Engineer: The target is phosphoribosylformylglycinamidine synthase subunit PurS from an unclassified Synechococcus.

Target sequence: MPRFKARVLVHLRPSVLDPAGEATRSAAARLGIEGLQRLRIGKAVEMELEAPDEQEARRRLELLSDRLLANPVIEDWSLELDKP

Starting antibody Fv: VH: QVQLTESGPGLVAPSQSLSITCTVSGFPLALFDIHWVRQPPGKGLEWLVVIWQNDDTDYNSALKSRLSISKDNSKSQVFLKMNSLQTDDTAMYYCARKSTLAYWGQGTTLTVSS VL: DIELTQSPATLSVTPGDSVSLSCRASQSIDVFLHWYQQKSHESPRLLIKYADALQSGIPSRFSGSGSGTDFTLSINSVETEDFGMYFCQQSYSSPFTFGGGTKLEIK

Folding the sequences together gives this model.
């Protein structure tokens, strides 16, 4: 059975405030890092999945991402699926 | 804020080709799949095609010989082309993000008429 | 291609009624069934994803159920803003087909 490598990025929707991101941006300015206009913090979830084909891998990973990995109220997710 | 905006020619003669652009903002196009869906006046929704984040594509089998999809991630644009237009291709054309189509454009109308 | 059959074609109801809309798939699509609302001159709006998960921002009077081939969208106590078209869509297998729609209209 083919093994797929995948990464799901989970991030706050643009309309949702990110206090941790803003605090980090402010700290970066105090370190002398100039020009940082926007900083948003998210999660990267790396996975390996055995599935019969790419279509089944996508179905499982999309369902996993939407039901478990992301909080549907405030977060979006994106899926990067590598070919075996 | 996530936005998708379709733009196209409006009116096209039969046998000509359609080219419509979906311009996106508020997210990196390179990370998301974009779908095209059409709706003839007063009728239901017909799924046309998807371009996945890795540039793989899936086409509606009934239209595959006439459709092509491509994208330019640096311009945040997705391009739909349809050849050999007929009057029954008259419809509203939408682009939408992800397989669960949570974000839709406003649509652009195509009229195929002499 | 997977065919989705929606029934009834039209529902005529009074605000405050509760209704159920049906979507039947020609083969099993597991839970990969999504529901959309479309009002006149508007883009479709996602209501329910993966058969039973309410989309963020959608009123709790909407709910979904089902798996395999038979799916239901329920609206508890219809409000005047709920009148319009309702479509189901499967994302199990390409092409990701839509049902023919159910029109919810005021009696």
């Amino acid at each position: 059975m083919p093994r797929f490598k995948a990464r799901v990025l989970v991030h706050l929707r643009p309309s949702v405030l990110d206090p941790a991101g803003e605090a980090t941006r402010s700290a970066a300015a105090r370190l002398g890092i100039e020009g940082l206009q926007r900083l948003r913090i998210g999660k990267a979830v790396e996975m390996e999945l055995e599935a019969p084909d790419e279509q089944e891998a996508r179905r499982r990973l999309e369902l996993l991402s939407d039901r478990l990995l992301a909080n549907p109220v405030i977060e979006d997710w994106s899926l990067e699926l590598d070919k075996p | 804020q996530v936005q998708l905006t379709e733009s196209g020619p409006g009116l096209v003669a039969p046998s000509q080709s359609l080219s419509i652009t979906c311009t996106v903002s508020g997210f990196p196009l390179a990370l998301f799949d974009i779908h095209w869906v059409r709706q003839p006046p007063g009728k239901g929704l017909e799924w046309l095609v998807v371009i996945w984040q890795n540039d793989d594509t899936d086409y509606n089998s009934a239209l595959k010989s006439r459709l092509s999809i491509s994208k330019d991630n640096s311009k945040s644009q997705v391009f739909l082309k349809m050849n050999s237009l007929q009057t029954d291709d008259t419809a509203m054309y939408y682009c939408a993000r992800k397989s669960t189509l949570a974000y839709w454009g406003q649509g652009t109308t195509l009229t195929v008429s002499s | 291609d997977i065919e989705l059959t929606q029934s009834p074609a039209t529902l005529s109801v009074t605000p405050g009624d509760s209704v159920s809309l049906s979507c039947r798939a020609s083969q099993s699509i597991d839970v990969f069934l999504h529901w959309y609302q479309q009002k006149s001159h508007e883009s479709p709006r996602l209501l329910i994803k993966y058969a039973d998960a309410l989309q963020s921002g959608i009123p709790s009077r909407f709910s979904g159920s089902g798996s395999g081939t038979d799916f239901t969208l329920s609206i508890n106590s219809v409000e005047t803003e709920d009148f319009g078209m309702y479509f189901c869509q499967q994302s199990y297998s390409s092409p990701f087909t839509f049902g023919g729609g159910t029109k919810l209209e005021i009696k």

Analyst: None of these binders has been made or assayed, so every structure and binding effect is a prediction.

Engineer: Take Y to E at position L:50, numbering each chain sequentially, with H: for heavy, L: for light and no prefix for the target. This CDR-L2 tyrosine lies against L63 and D66, with a backbone hydrogen bond to R67. What happens?

Analyst: Predicted binding is weaker than for the starting design, which remains the baseline. Glutamate keeps those contacts but puts a negative charge beside D66. That repulsion, along with losing the ring, probably accounts for the cost.

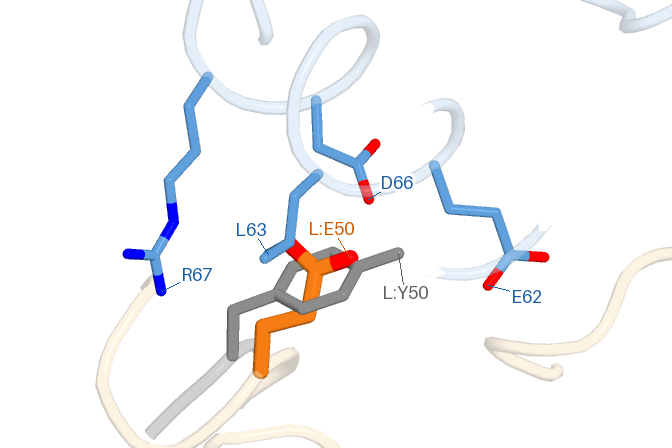
Y to E at L:50 near E62, L63, D66 and R67, with the old side chain gray, the new one orange and target residues blue. Here and below, any dashes link polar atoms that lie close in one sampled model; the text goes by what most predictions agree on, which may be fewer bonds.

Engineer: What about Y to F at position H:103, in CDR-H3? The tyrosine only grazes R13 and D76.

Analyst: The predicted effect is neutral, so the baseline stays. Phenylalanine makes no lasting target contact, suggesting that the hydroxyl contributes little.

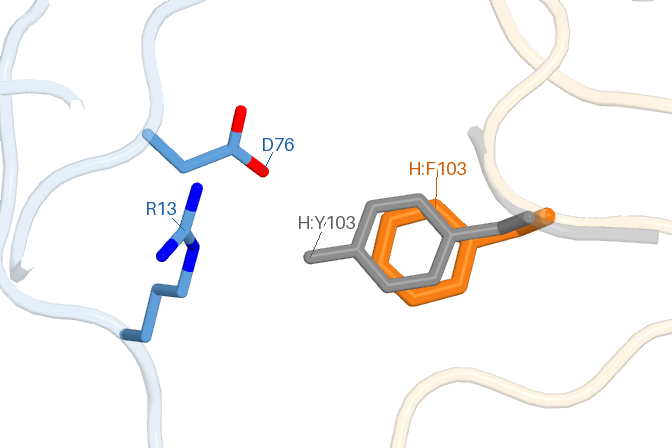
Y to F at H:103, with R13 and D76.

Engineer: And D to E at position L:52, where the aspartate forms a salt bridge with R67?

Analyst: Predicted binding is essentially unchanged, and the swap is not kept. Glutamate makes the same bridge, so R67 seems to accept either length of acid.

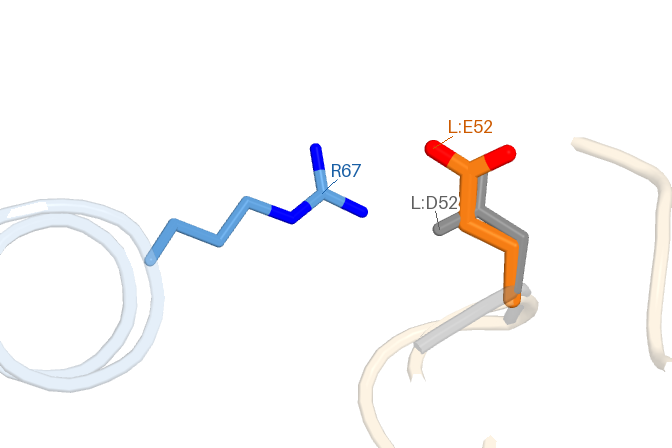
D to E at L:52, with R67.

Engineer: In CDR-L3, L:Y92 rests on R59 and hydrogen-bonds to it through the backbone. How does Y to H at position L:92 fare?

Analyst: It leaves predicted binding about level, so tyrosine stays. Histidine preserves the packing and the bond. A smaller ring apparently serves as well, and a backbone bond needs no particular side chain.

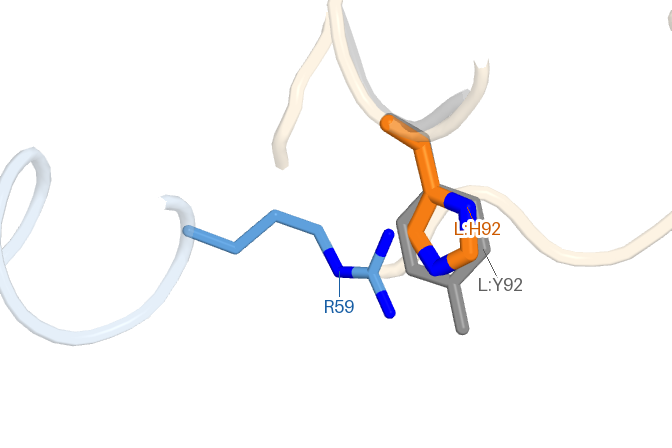
Y to H at L:92, with R59.

Engineer: Consider a CDR-H2 variant with Q to E at position H:53 and D to G at position H:56. The glutamine leans on E80, while the aspartate pairs with K83 but sits near the like-charged E54.

Analyst: This variant is predicted to stabilize the complex and becomes the baseline. H:E53 forms a salt bridge with helix residue R58, packs against strand residues L79 and E80, and hydrogen-bonds to the L81 backbone. H:G56 gives up the K83 bridge but removes the repulsion with E54. Either swap could help, and their shares can't be separated.

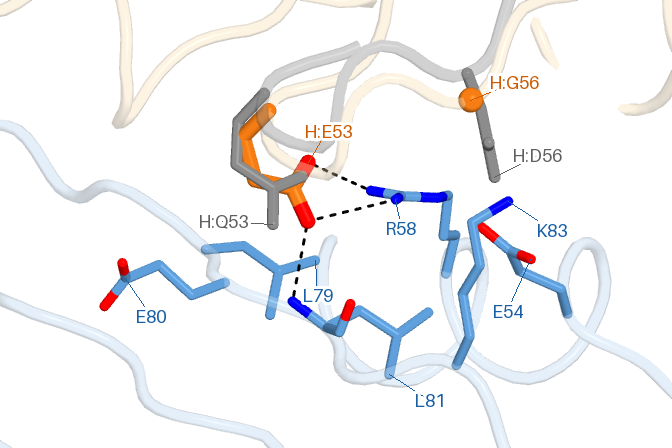
Q to E at H:53 and D to G at H:56, with E54, R58, L79, E80, L81 and K83.

Engineer: Back at the tyrosine resting on R59, what does Y to R at position L:92 do?

Analyst: The predicted effect is negative, and we keep the baseline. Arginine retains the packing and backbone bond and gains a salt bridge with E56, but it brings positive charge close to R59. Since histidine is tolerated, that repulsion is a likelier cause than losing tyrosine itself.

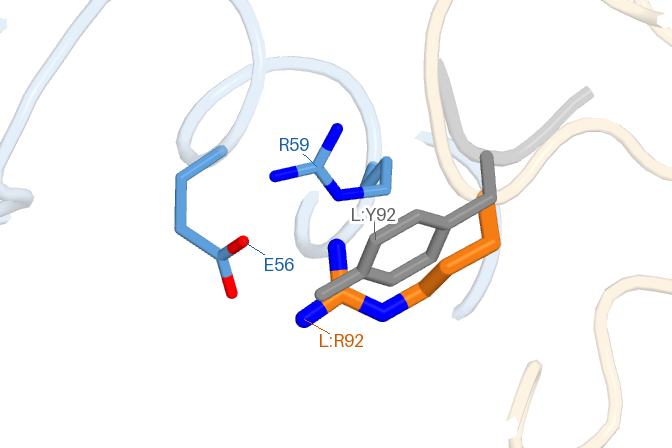
Y to R at L:92, with E56 and R59.

Engineer: Suppose we combine W to D at position H:52 with E to S at position H:53. The tryptophan packs against R58, and the glutamate links R58 to the L79–L81 stretch.

Analyst: Predicted binding weakens, so both are dropped. H:D52 hardly reaches R58, and H:S53 makes only a hydrogen bond to the L79 backbone. Neighboring H:N54 also loses its contacts with E54 and K83. CDR-H1 picks up some packing, apparently too little to offset the loosened hold on R58.

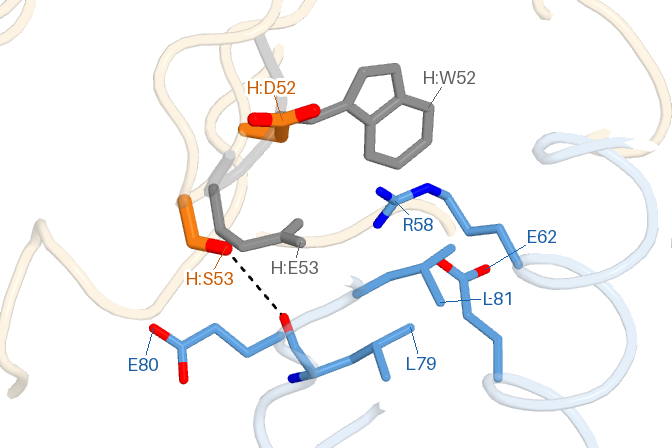
W to D at H:52 and E to S at H:53, with R58, E62, L79, E80 and L81.

Engineer: How about E to Y at position H:53 with N to R at position H:54? Alongside the glutamate's R58 bridge and strand contacts, the asparagine hydrogen-bonds to E54 and the L81 backbone and touches K83.

Analyst: The pair is predicted to destabilize the complex severely and is discarded. Tyrosine still packs against L79 and E80, but the R58 bridge and the bonds to L81 disappear. Arginine trades the asparagine's contacts for a salt bridge with D82. Together, the larger residues seem to dismantle a closely fitted polar network.

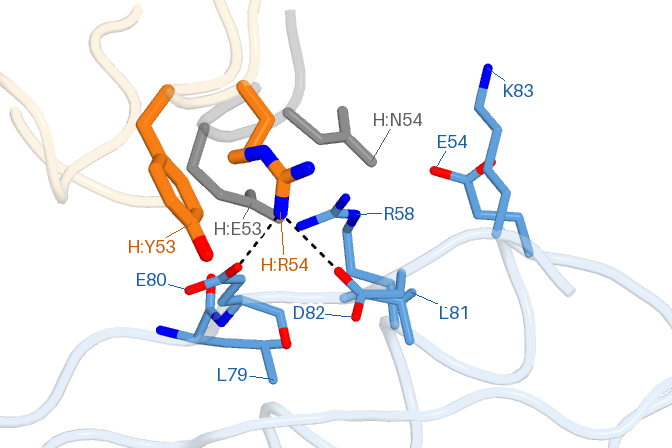
E to Y at H:53 and N to R at H:54, with E54, R58 and L79 through K83.

Engineer: What of Y to T at position H:103, the tyrosine that brushes R13 and D76?

Analyst: Predicted binding is stronger, making this the new baseline. Threonine has no persistent target contact, but H:K98 gains a salt bridge with D76. Phenylalanine made no difference here, so removing the ring may let the loop settle differently.

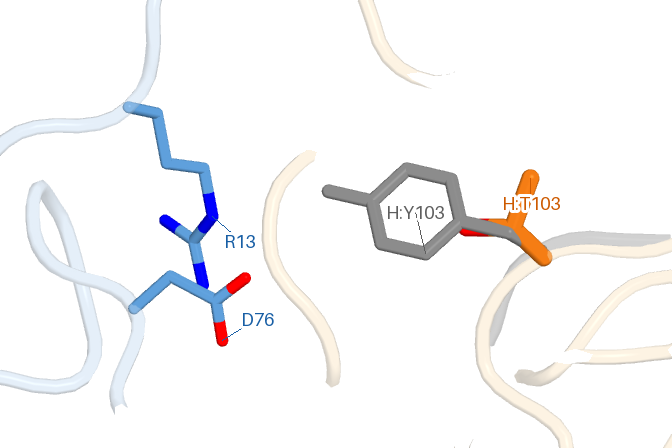
Y to T at H:103, with R13 and D76.

Engineer: Now pair W to D at position H:52 with F to T at position L:96. The tryptophan covers R58, while the CDR-L3 phenylalanine has no regular contact with the target.

Analyst: The predicted effect is strongly negative, and neither carries forward. H:D52 packs against R58 and forms a salt bridge with it, yet sits near the negative E54, and H:N54 loses its bonds to E54 and R58. L:T96 makes no steady contact either, though losing that ring might disturb the antibody's own packing. Both variants with H:D52 lose ground, but neither isolates it.

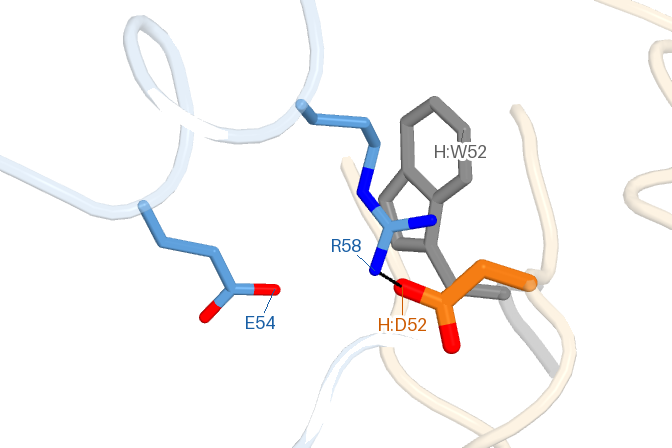
W to D at H:52, with E54 and R58.

Engineer: What happens with E to W at position H:53 and S to Q at position L:93? The glutamate ties R58 to the strand, and the serine just skims Q55.

Analyst: They are predicted to destabilize the complex, so the baseline holds. L:Q93 stays marginal at Q55. H:W53 lies against E80 and L81 without the R58 bridge, and H:N54 loses its hydrogen bonds to E54, R58 and L81. That points toward the tryptophan, although the light-chain swap can't be excluded.

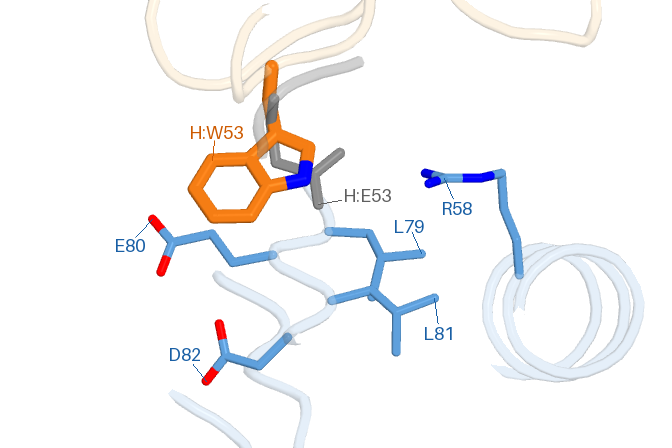
E to W at H:53, with R58 and L79 through D82.

Engineer: And Q to H at position L:55? This CDR-L2 glutamine has no stable contact with the target.

Analyst: There is no appreciable predicted effect, and glutamine stays. Histidine doesn't engage the target either, which probably explains it.

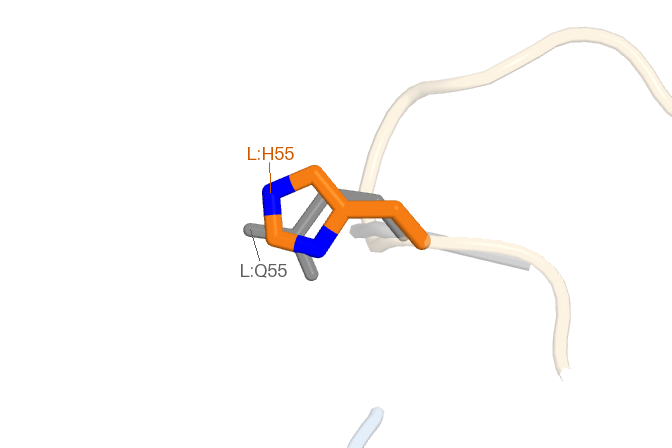
Q to H at L:55, with no target residue close enough to draw.

Engineer: Take N to D at position H:54 with F to N at position L:32. The asparagine bonds to E54, R58 and the L81 backbone and touches K83. The CDR-L1 phenylalanine spans R59 and L63.

Analyst: Predicted binding is weaker, and the variant is set aside. H:D54 forms a salt bridge with R58 but faces the like-charged E54 and lets go of L81 and K83. Unlike asparagine, aspartate has no side-chain hydrogen to donate. L:N32 keeps R59 but loses the hydrophobic contact with L63. Either loss could matter.

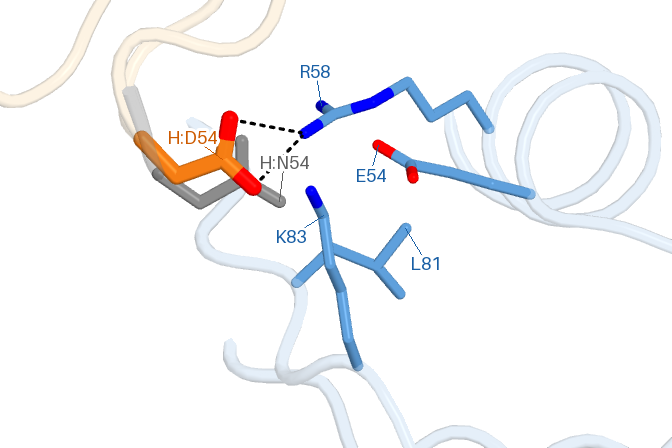
N to D at H:54, with E54, R58, L81 and K83.

Engineer: What about F to M at position H:32 with R to N at position H:97? The CDR-H1 phenylalanine packs against W77 and S78, and the CDR-H3 arginine has a salt bridge with D76.

Analyst: The predicted effect is positive, and both join the baseline. Neither new residue holds a target contact, and H:K98 loses its D76 bridge too. Meanwhile H:F27 comes to lie against target H11 and S78. The loops may be repacking favorably, but the contacts don't fully explain the gain or assign it to either swap.

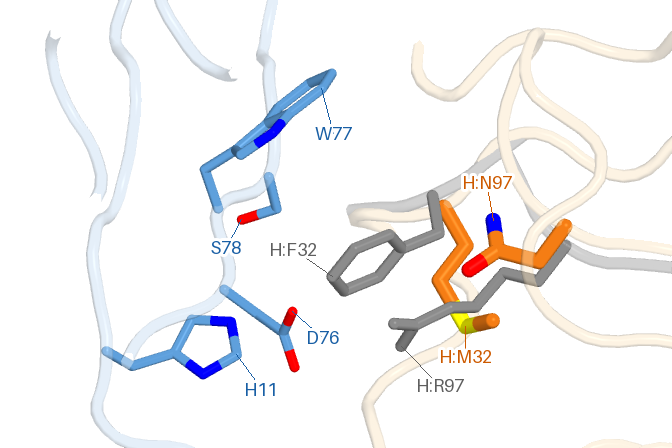
F to M at H:32 and R to N at H:97, with target H11, D76, W77 and S78.

Engineer: How does K to L at position H:98 fare? The lysine lies against W77 and hydrogen-bonds to its backbone.

Analyst: Predicted binding is much weaker, so lysine stays. Leucine can't donate that bond and makes no sustained contact. H:T100 takes over at W77, but H:S99 loses its bond to E62 and H:F27 leaves S78. The lysine probably helps position the surrounding loops as well as gripping the strand.

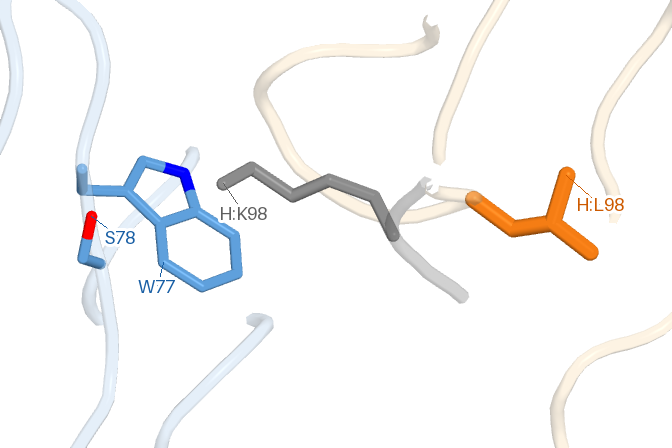
K to L at H:98, with W77 and S78.

Engineer: Which design is best overall?

Analyst: The one carrying H:M32, H:E53, H:G56, H:N97 and H:T103, with the light chain unchanged. Its predicted binding is far stronger than the starting design's, and its interface is modelled with confidence.

Its sequence is: VH: QVQLTESGPGLVAPSQSLSITCTVSGFPLALMDIHWVRQPPGKGLEWLVVIWENDGTDYNSALKSRLSISKDNSKSQVFLKMNSLQTDDTAMYYCANKSTLATWGQGTTLTVSS VL: DIELTQSPATLSVTPGDSVSLSCRASQSIDVFLHWYQQKSHESPRLLIKYADALQSGIPSRFSGSGSGTDFTLSINSVETEDFGMYFCQQSYSSPFTFGGGTKLEIK

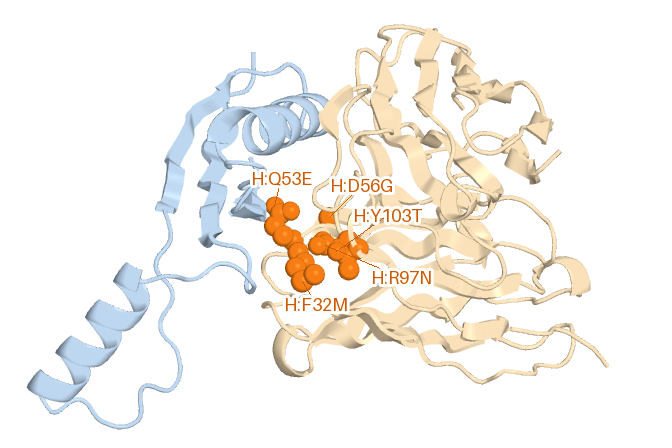
The whole final complex, with the target pale blue, the binder pale orange and side chains that differ from the start as orange spheres.

Engineer: So what does this target want from a binder?

Analyst: The predictions favor a heavy chain that joins the helix at R58 to the W77–L81 strand. That means an aromatic H:W52 against R58, an acidic H:E53 bridging to it, a neutral hydrogen-bonding H:N54, and H:K98 reaching the W77 backbone. H:F27 and H:L31 add packing along the strands, and H:S99 bonds to E62. Small residues at H:56 and H:103 suit this arrangement, while salt bridges to D76 and K83 appear dispensable.

On the light chain, they favor keeping rings at L:32, L:50 and L:92 over R59, L63 and D66, with L:K49 paired to D66 and either acid at L:52 for R67. They disfavor leucine at H:98, variants with bulky aromatics at H:53, and new like charges beside E54, R59 or D66. In these models, gaining a salt bridge often fails to pay when it brings repulsion or breaks nearby hydrogen bonds.